The target is a TetR-like C-terminal domain-containing protein from Micromonosporaceae.

Target sequence: MGKATIYRRWPGKDALLMDALRRLKGVVAQPAGHSVRDDLVLLVGAVGHNVDPRAERIMPCLVPEVNRSPDHFQLYQNMIEPRRKIMREVLRRGVATGELRADLDIEVAMALLTGPMLIQRLMRWHPELDDRLLPENVVDGVLDGLRAR

Starting minibinder: DDDDDDDDDDERIKKKLKIKLDFIGEEKKGQDPEVKELLSAIEKYVKEDPSEDSVSLLSIFLVVYFLF

Structure prediction before any mutation:
């Protein structure tokens, strides 16, 4: 494909990368909607579900590259938003049904749910941690603080 | 000392891009034709602009691709 054809379909590198991500990852799978806990375990477990050993060389690059410019940060935010939207909807459902505290700060809850997975996946800060149970342990720990009394 | 875009920086940029382009090349092998076209377009865009911007954008894409 020639340069002129590429620019006609994708006016910039960011547009091409967004389209490729949508096509490669498709429609983000929706949680079943029967259990806030189980839905959150599914979503948290999807973060960094990669067994390709070559990814270890690339994963640490995220923080410096995202912070290189406001445009790169915005691209990153756009790339992750579809998955974040789904998690917000699960948390909002939990608040609406009374399963979660009515005063829940949804953005803080999402940070608590995803932060441990990101630091483990991006930095391997605990190299001997058994990752198989990390999503469940994170979700259960966070939900103990967020459940309605 | 802001000597970006010097000859030594060009070789460093090319090395960083090669690692990521090799990743893209391997990923293409298992994909259907529509996805191969997208990945090939990424390779062409990046090869025509070997810059820190291309390194950053491709790095962000690959990390997000592997995160989810």

All structures and verdicts on binding come from computed predictions of the interface, not from measurement.

The first mutant puts E52H and F68R into the binder, and the modelled interface deteriorates sharply. E52 only grazes target R68, whereas the terminal F68 rests against target V47 and R83. The mutant cannot be placed reliably. Trading that ring for a positive charge near R83 may be responsible, though neither swap is isolated.

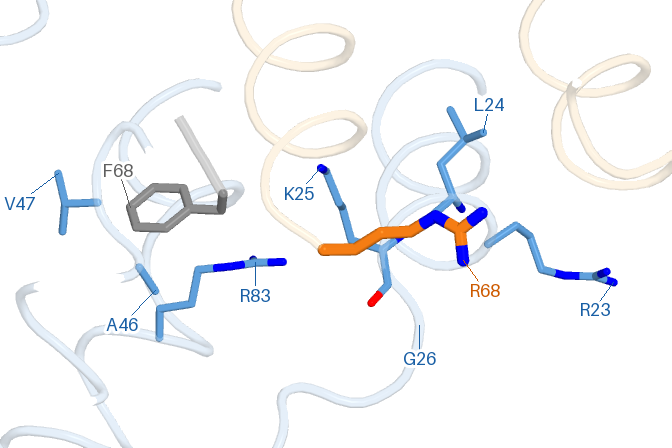
F68R overlaid on the earlier pose near target K25, V47 and R83, with the old side chain gray, the new one orange and target residues blue. Dashes in these pictures mark polar contacts in a single prediction; the discussion ignores those that don't recur across predictions.

Together, I19Y and D53S are predicted to be tolerated, without gain. Y19 gives helix 1 a new hydrogen bond to target R57 and contact with I58, while S53 on helix 3 gives up a salt bridge to target K13. The effects may cancel, and the parent sequence stays.

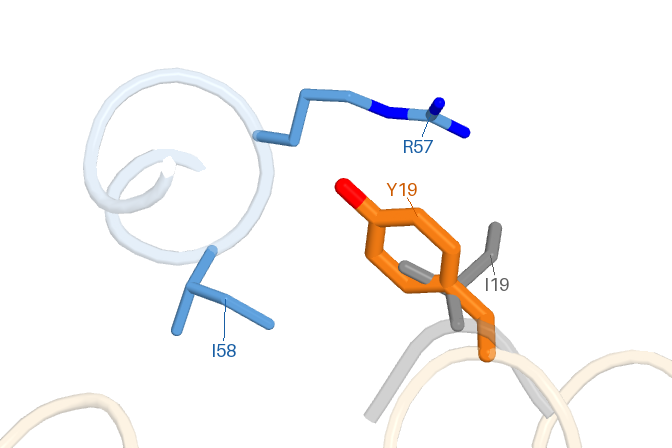
I19Y beside target R57 and I58.

With K44V and S54T, the modelled interface improves, and both enter the parent sequence. On helix 2, valine keeps the lysine's contact with target I6, perhaps suiting that nonpolar neighbour better. On helix 3, threonine lies against target K13, which serine scarcely reaches. Either could account for the gain.

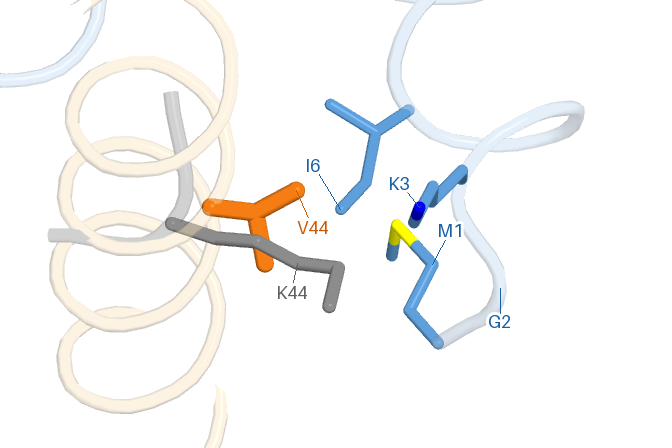
K44V near target M1, K3 and I6.

L57F is predicted to be very damaging. This helix 3 residue keeps its contacts with target K13 and H72 and adds L75, while binder F68 loses its packing against target R83. I suspect the rigid ring is too bulky here.

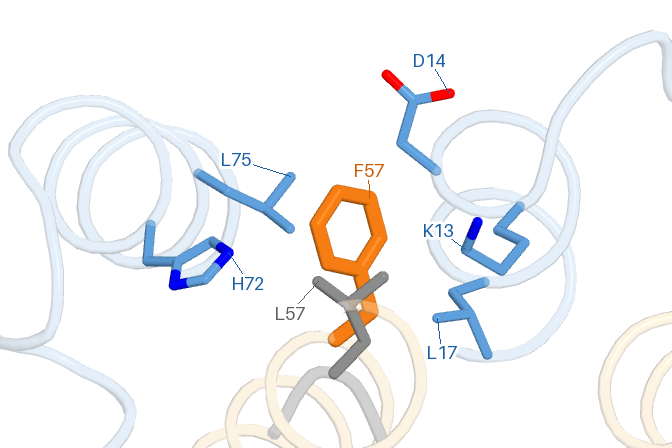
L57F among target K13, H72 and L75.

Combining E37L with D49M makes the modelled interface deteriorate. L37 on helix 2 still touches target M1 but cannot keep the salt bridge to R9, and M49 in the following loop forfeits the bridge to target K13. Lost charge pairing is the likely cost.

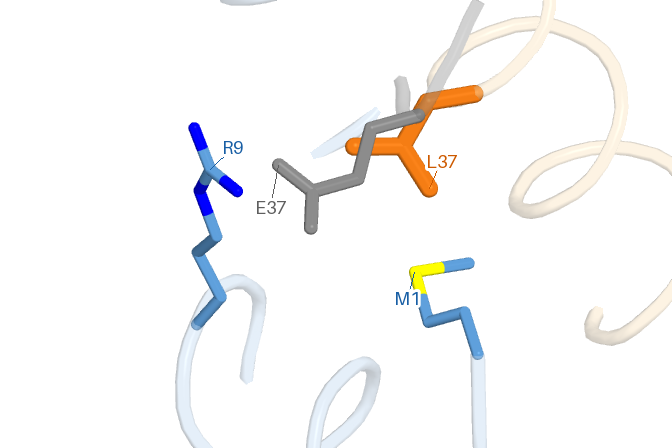
E37L with target M1 and R9.

Under Y45R, on helix 2, the modelled interface deteriorates badly. Arginine still hydrogen bonds to the target's W10 backbone and also reaches that of P11, but loses the tyrosine's packing against I6, G12 and L16. Polar bonds apparently cannot replace the ring's coverage.

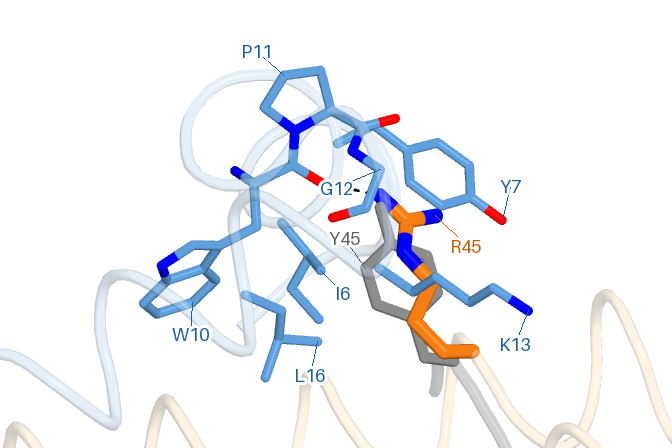
Y45R among target I6, W10, P11 and L16.

L57V leaves the modelled interface essentially unchanged and is not kept. Valine stays against target K13 and exchanges H72 for L17 and L75. A smaller aliphatic group seems to fit where phenylalanine struggles.

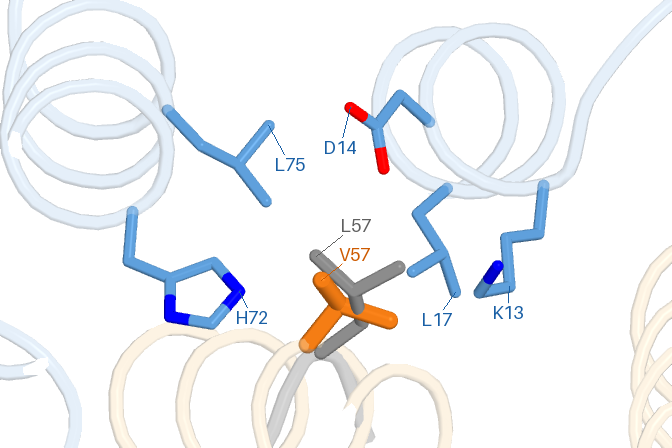
L57V near target K13, L17, H72 and L75.

F61E is predicted to be severely damaging, and no dependable binding arrangement emerges. In the parent sequence, this helix 3 ring nestles among target L17, A20, L21 and M79. Burying a carboxylate in that nonpolar pocket probably strips away its water with nothing in return.

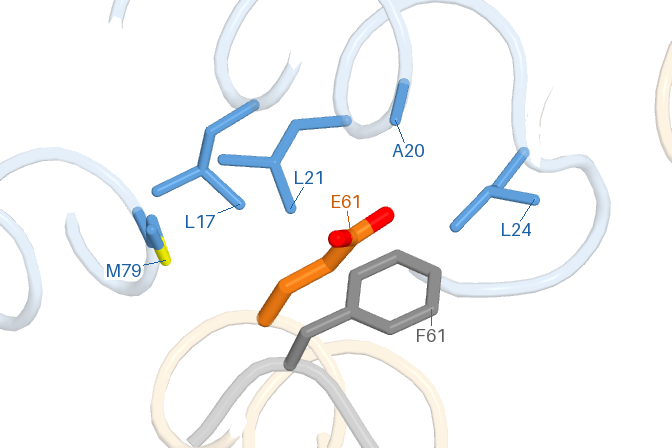
F61E with target L17, A20, L21 and M79.

The charge reversal E48K is predicted to be damaging. Glutamate at the end of helix 2 forms a salt bridge with target K3, whereas lysine lies against target Y7 instead. New contacts from binder V44 to target K3 and Y7 apparently do not compensate.

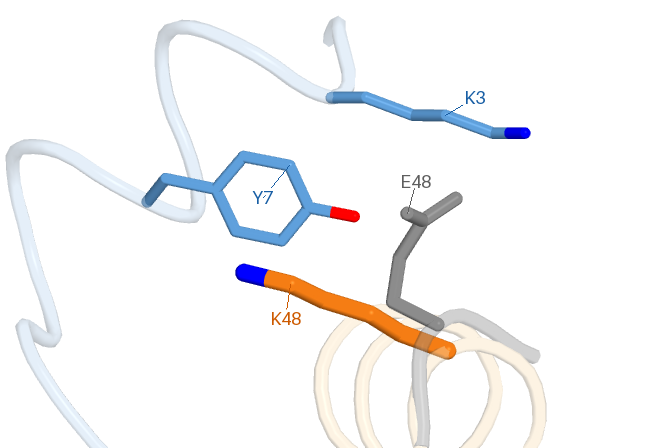
E48K beside target K3 and Y7.

Pairing I42V with Y65H is predicted to be advantageous, and this mutant becomes the parent sequence. V42 on helix 2 still meets target L16 and L17. H65 on helix 3 retains target L24 and the backbone hydrogen bond to K25, though it no longer packs against that lysine. Binder E27 and F61 now reach target L24, so one or both smaller side chains may let the helices settle closer.

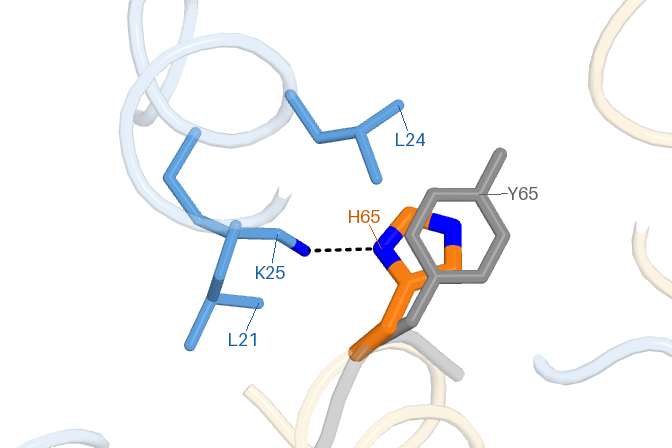
Y65H near target L21, L24 and K25.

L38E with H65R makes the modelled interface deteriorate steeply. L38 on helix 2 lies against target W10, D19, A20 and R23; glutamate pairs with R23 but approaches the negative D19. Binder R65 lets go of target L24 and K25 and sits near the positive R23. The binder shifts, and its F23 leaves target R54, A55 and I58. Either repulsion could contribute.

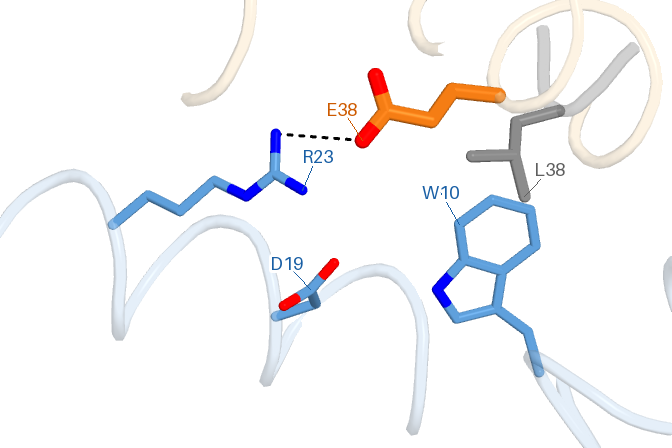
L38E with target W10, D19 and R23, the old binder overlaid on the new pose.

V42Y plus F61Y is predicted to be highly damaging, leaving the binder's placement uncertain. V42 and F61 both touch target L17 within a nonpolar patch. Extra bulk at 42 or a buried hydroxyl at 61 could each disrupt that fit.

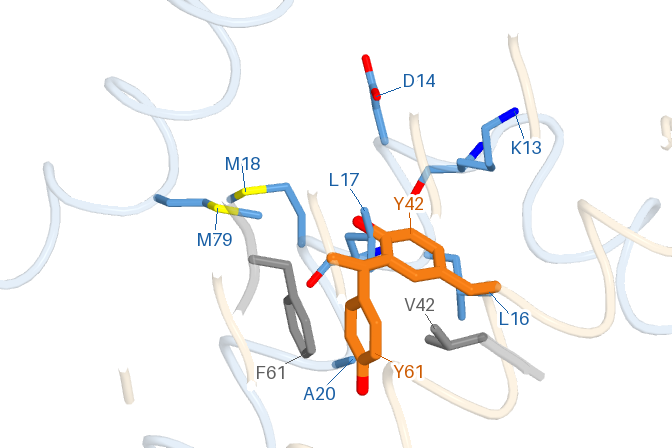
F61Y and V42Y overlaid on the earlier pose near target L16, L17, A20 and M79.

S59N is predicted to be tolerated but brings no benefit, so serine stays. Asparagine on helix 3 keeps the contact with target E65 and adds a hydrogen bond to the target's I58 backbone, which may merely replace one to water.

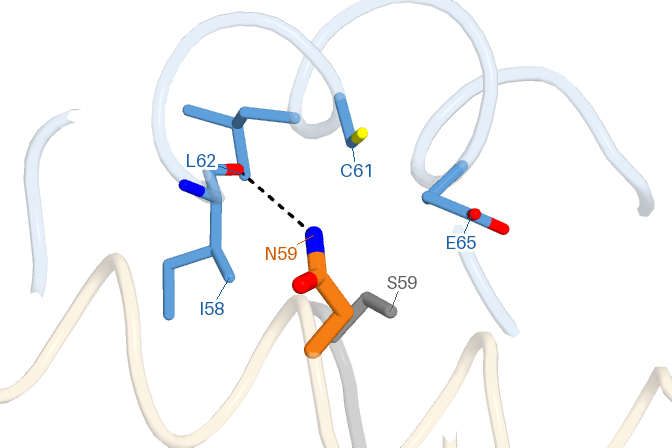
S59N beside target I58 and E65.

When E26P and I60F come together, the modelled interface deteriorates greatly, with no trustworthy pose to inspect. E26 only brushes target R54, but proline could distort helix 1. I60 on helix 3 sits among target E65, V66, H72 and Y76, where a ring may lack room.

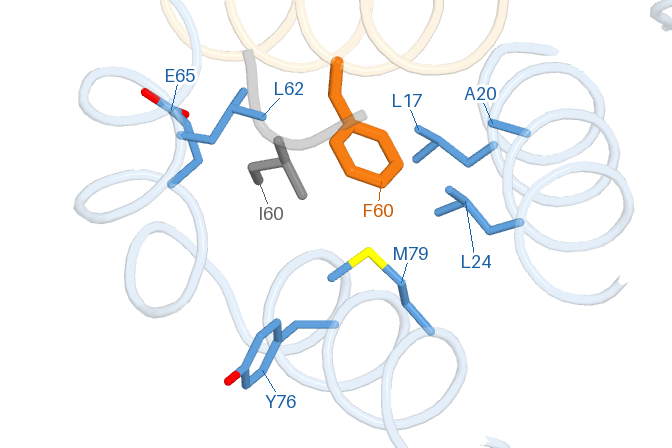
I60F near target L62, E65 and Y76.

For Y45F with L58K, the prediction is heavy damage and no reliable docking. Phenylalanine lacks the hydroxyl that presumably bonds Y45 to the target's W10 backbone. Lysine brings charge to a helix 3 position that skims the nonpolar target L17. Their contributions cannot be separated.

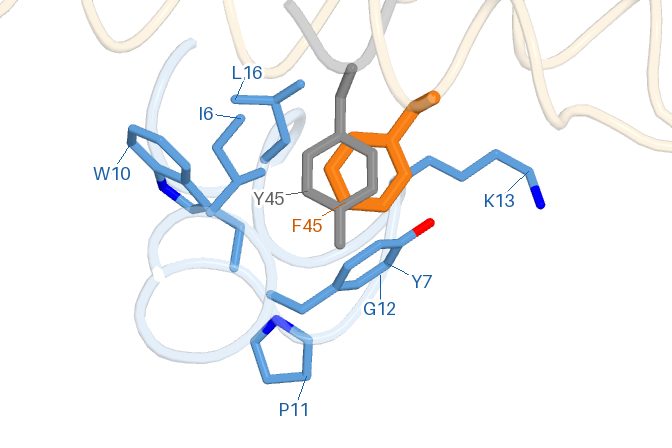
Y45F among target I6, Y7, W10 and L16.

L57K improves the modelled interface and joins the parent sequence. Where leucine touches target K13 and H72, lysine runs along H72 and L75 and forms salt bridges with D14 and D71. Its flexible chain probably supplies packing without phenylalanine's width, while its charge engages acids that leucine and valine cannot. Binder D53 also pairs with target K13, although it lies near the like-charged D71.

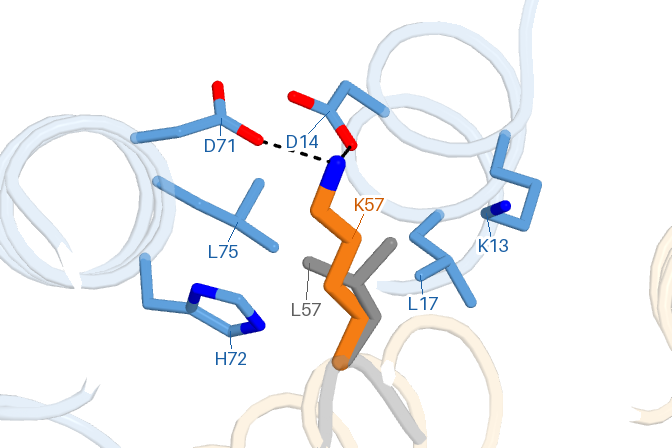
L57K with target D14, D71, H72 and L75.

The mutant carrying V42A and F68W is predicted to be strongly damaging. Alanine loses target L17 and hardly reaches L16. Tryptophan keeps target V47 and R83 but trades I80 for L118, and binder D53 loses its bridge to target K13. A cavity at 42 is plausible, though the larger terminal ring may also matter.

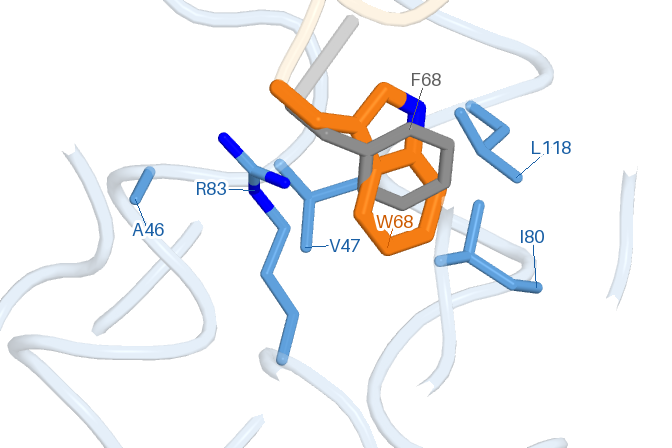
F68W among target V47, I80, R83 and L118.

L38A is predicted to be advantageous and is kept. Alanine retains target A20 and R23 while withdrawing from W10 and D19. Target R23 switches its salt bridge from binder E34 to E37 and gains a hydrogen bond to E34's backbone. Removing bulk may make room for this rearrangement.

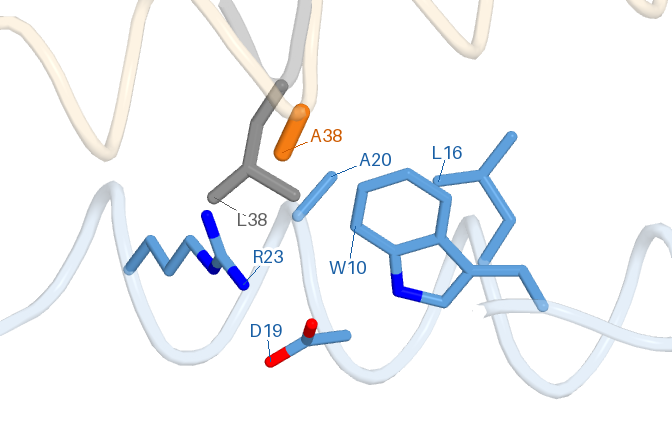
L38A near target W10, D19, A20 and R23.

The best design carries L38A, I42V, K44V, S54T, L57K and Y65H, and its interface is confidently modelled and predicted to be far better than the starting one.

Final sequence: DDDDDDDDDDERIKKKLKIKLDFIGEEKKGQDPEVKEALSAVEVYVKEDPSEDTVSKLSIFLVVHFLF

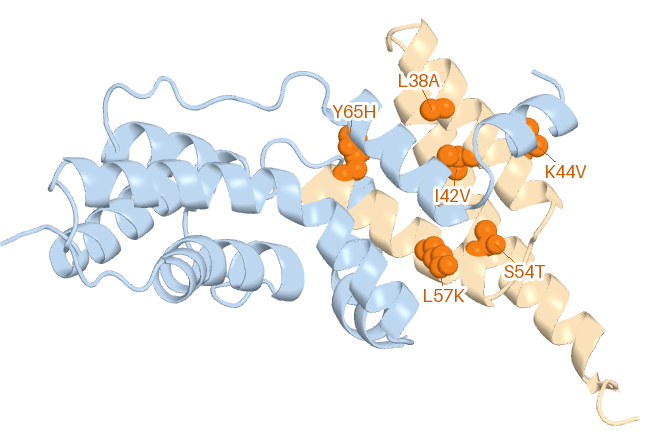
The final complex, with the target pale blue, the binder pale orange and side chains that differ from the start as orange spheres.

The predictions favor a closely fitted nonpolar core on binder helices 2 and 3. The clearest needs are F61, in the target pocket around L17, L21 and M79, and Y45, covering target I6 and L16 while bonding to the W10 backbone. Paired swaps suggest, less firmly, keeping valine at 42, isoleucine at 60, histidine at 65 and phenylalanine at 68, with V44 and T54 nearby. At 38, alanine is preferred to leucine.

Around that core, the models favor complementary charges: binder acids at 37, 48 and 49 facing target R9, K3 and K13 respectively, and lysine at 57 reaching target D14 and D71. They argue against putting charge in the core, removing those salt bridges, placing a bulky ring at 57, and probably enlarging snugly packed residues. An added contact or hydrogen bond does not by itself mean stronger predicted binding.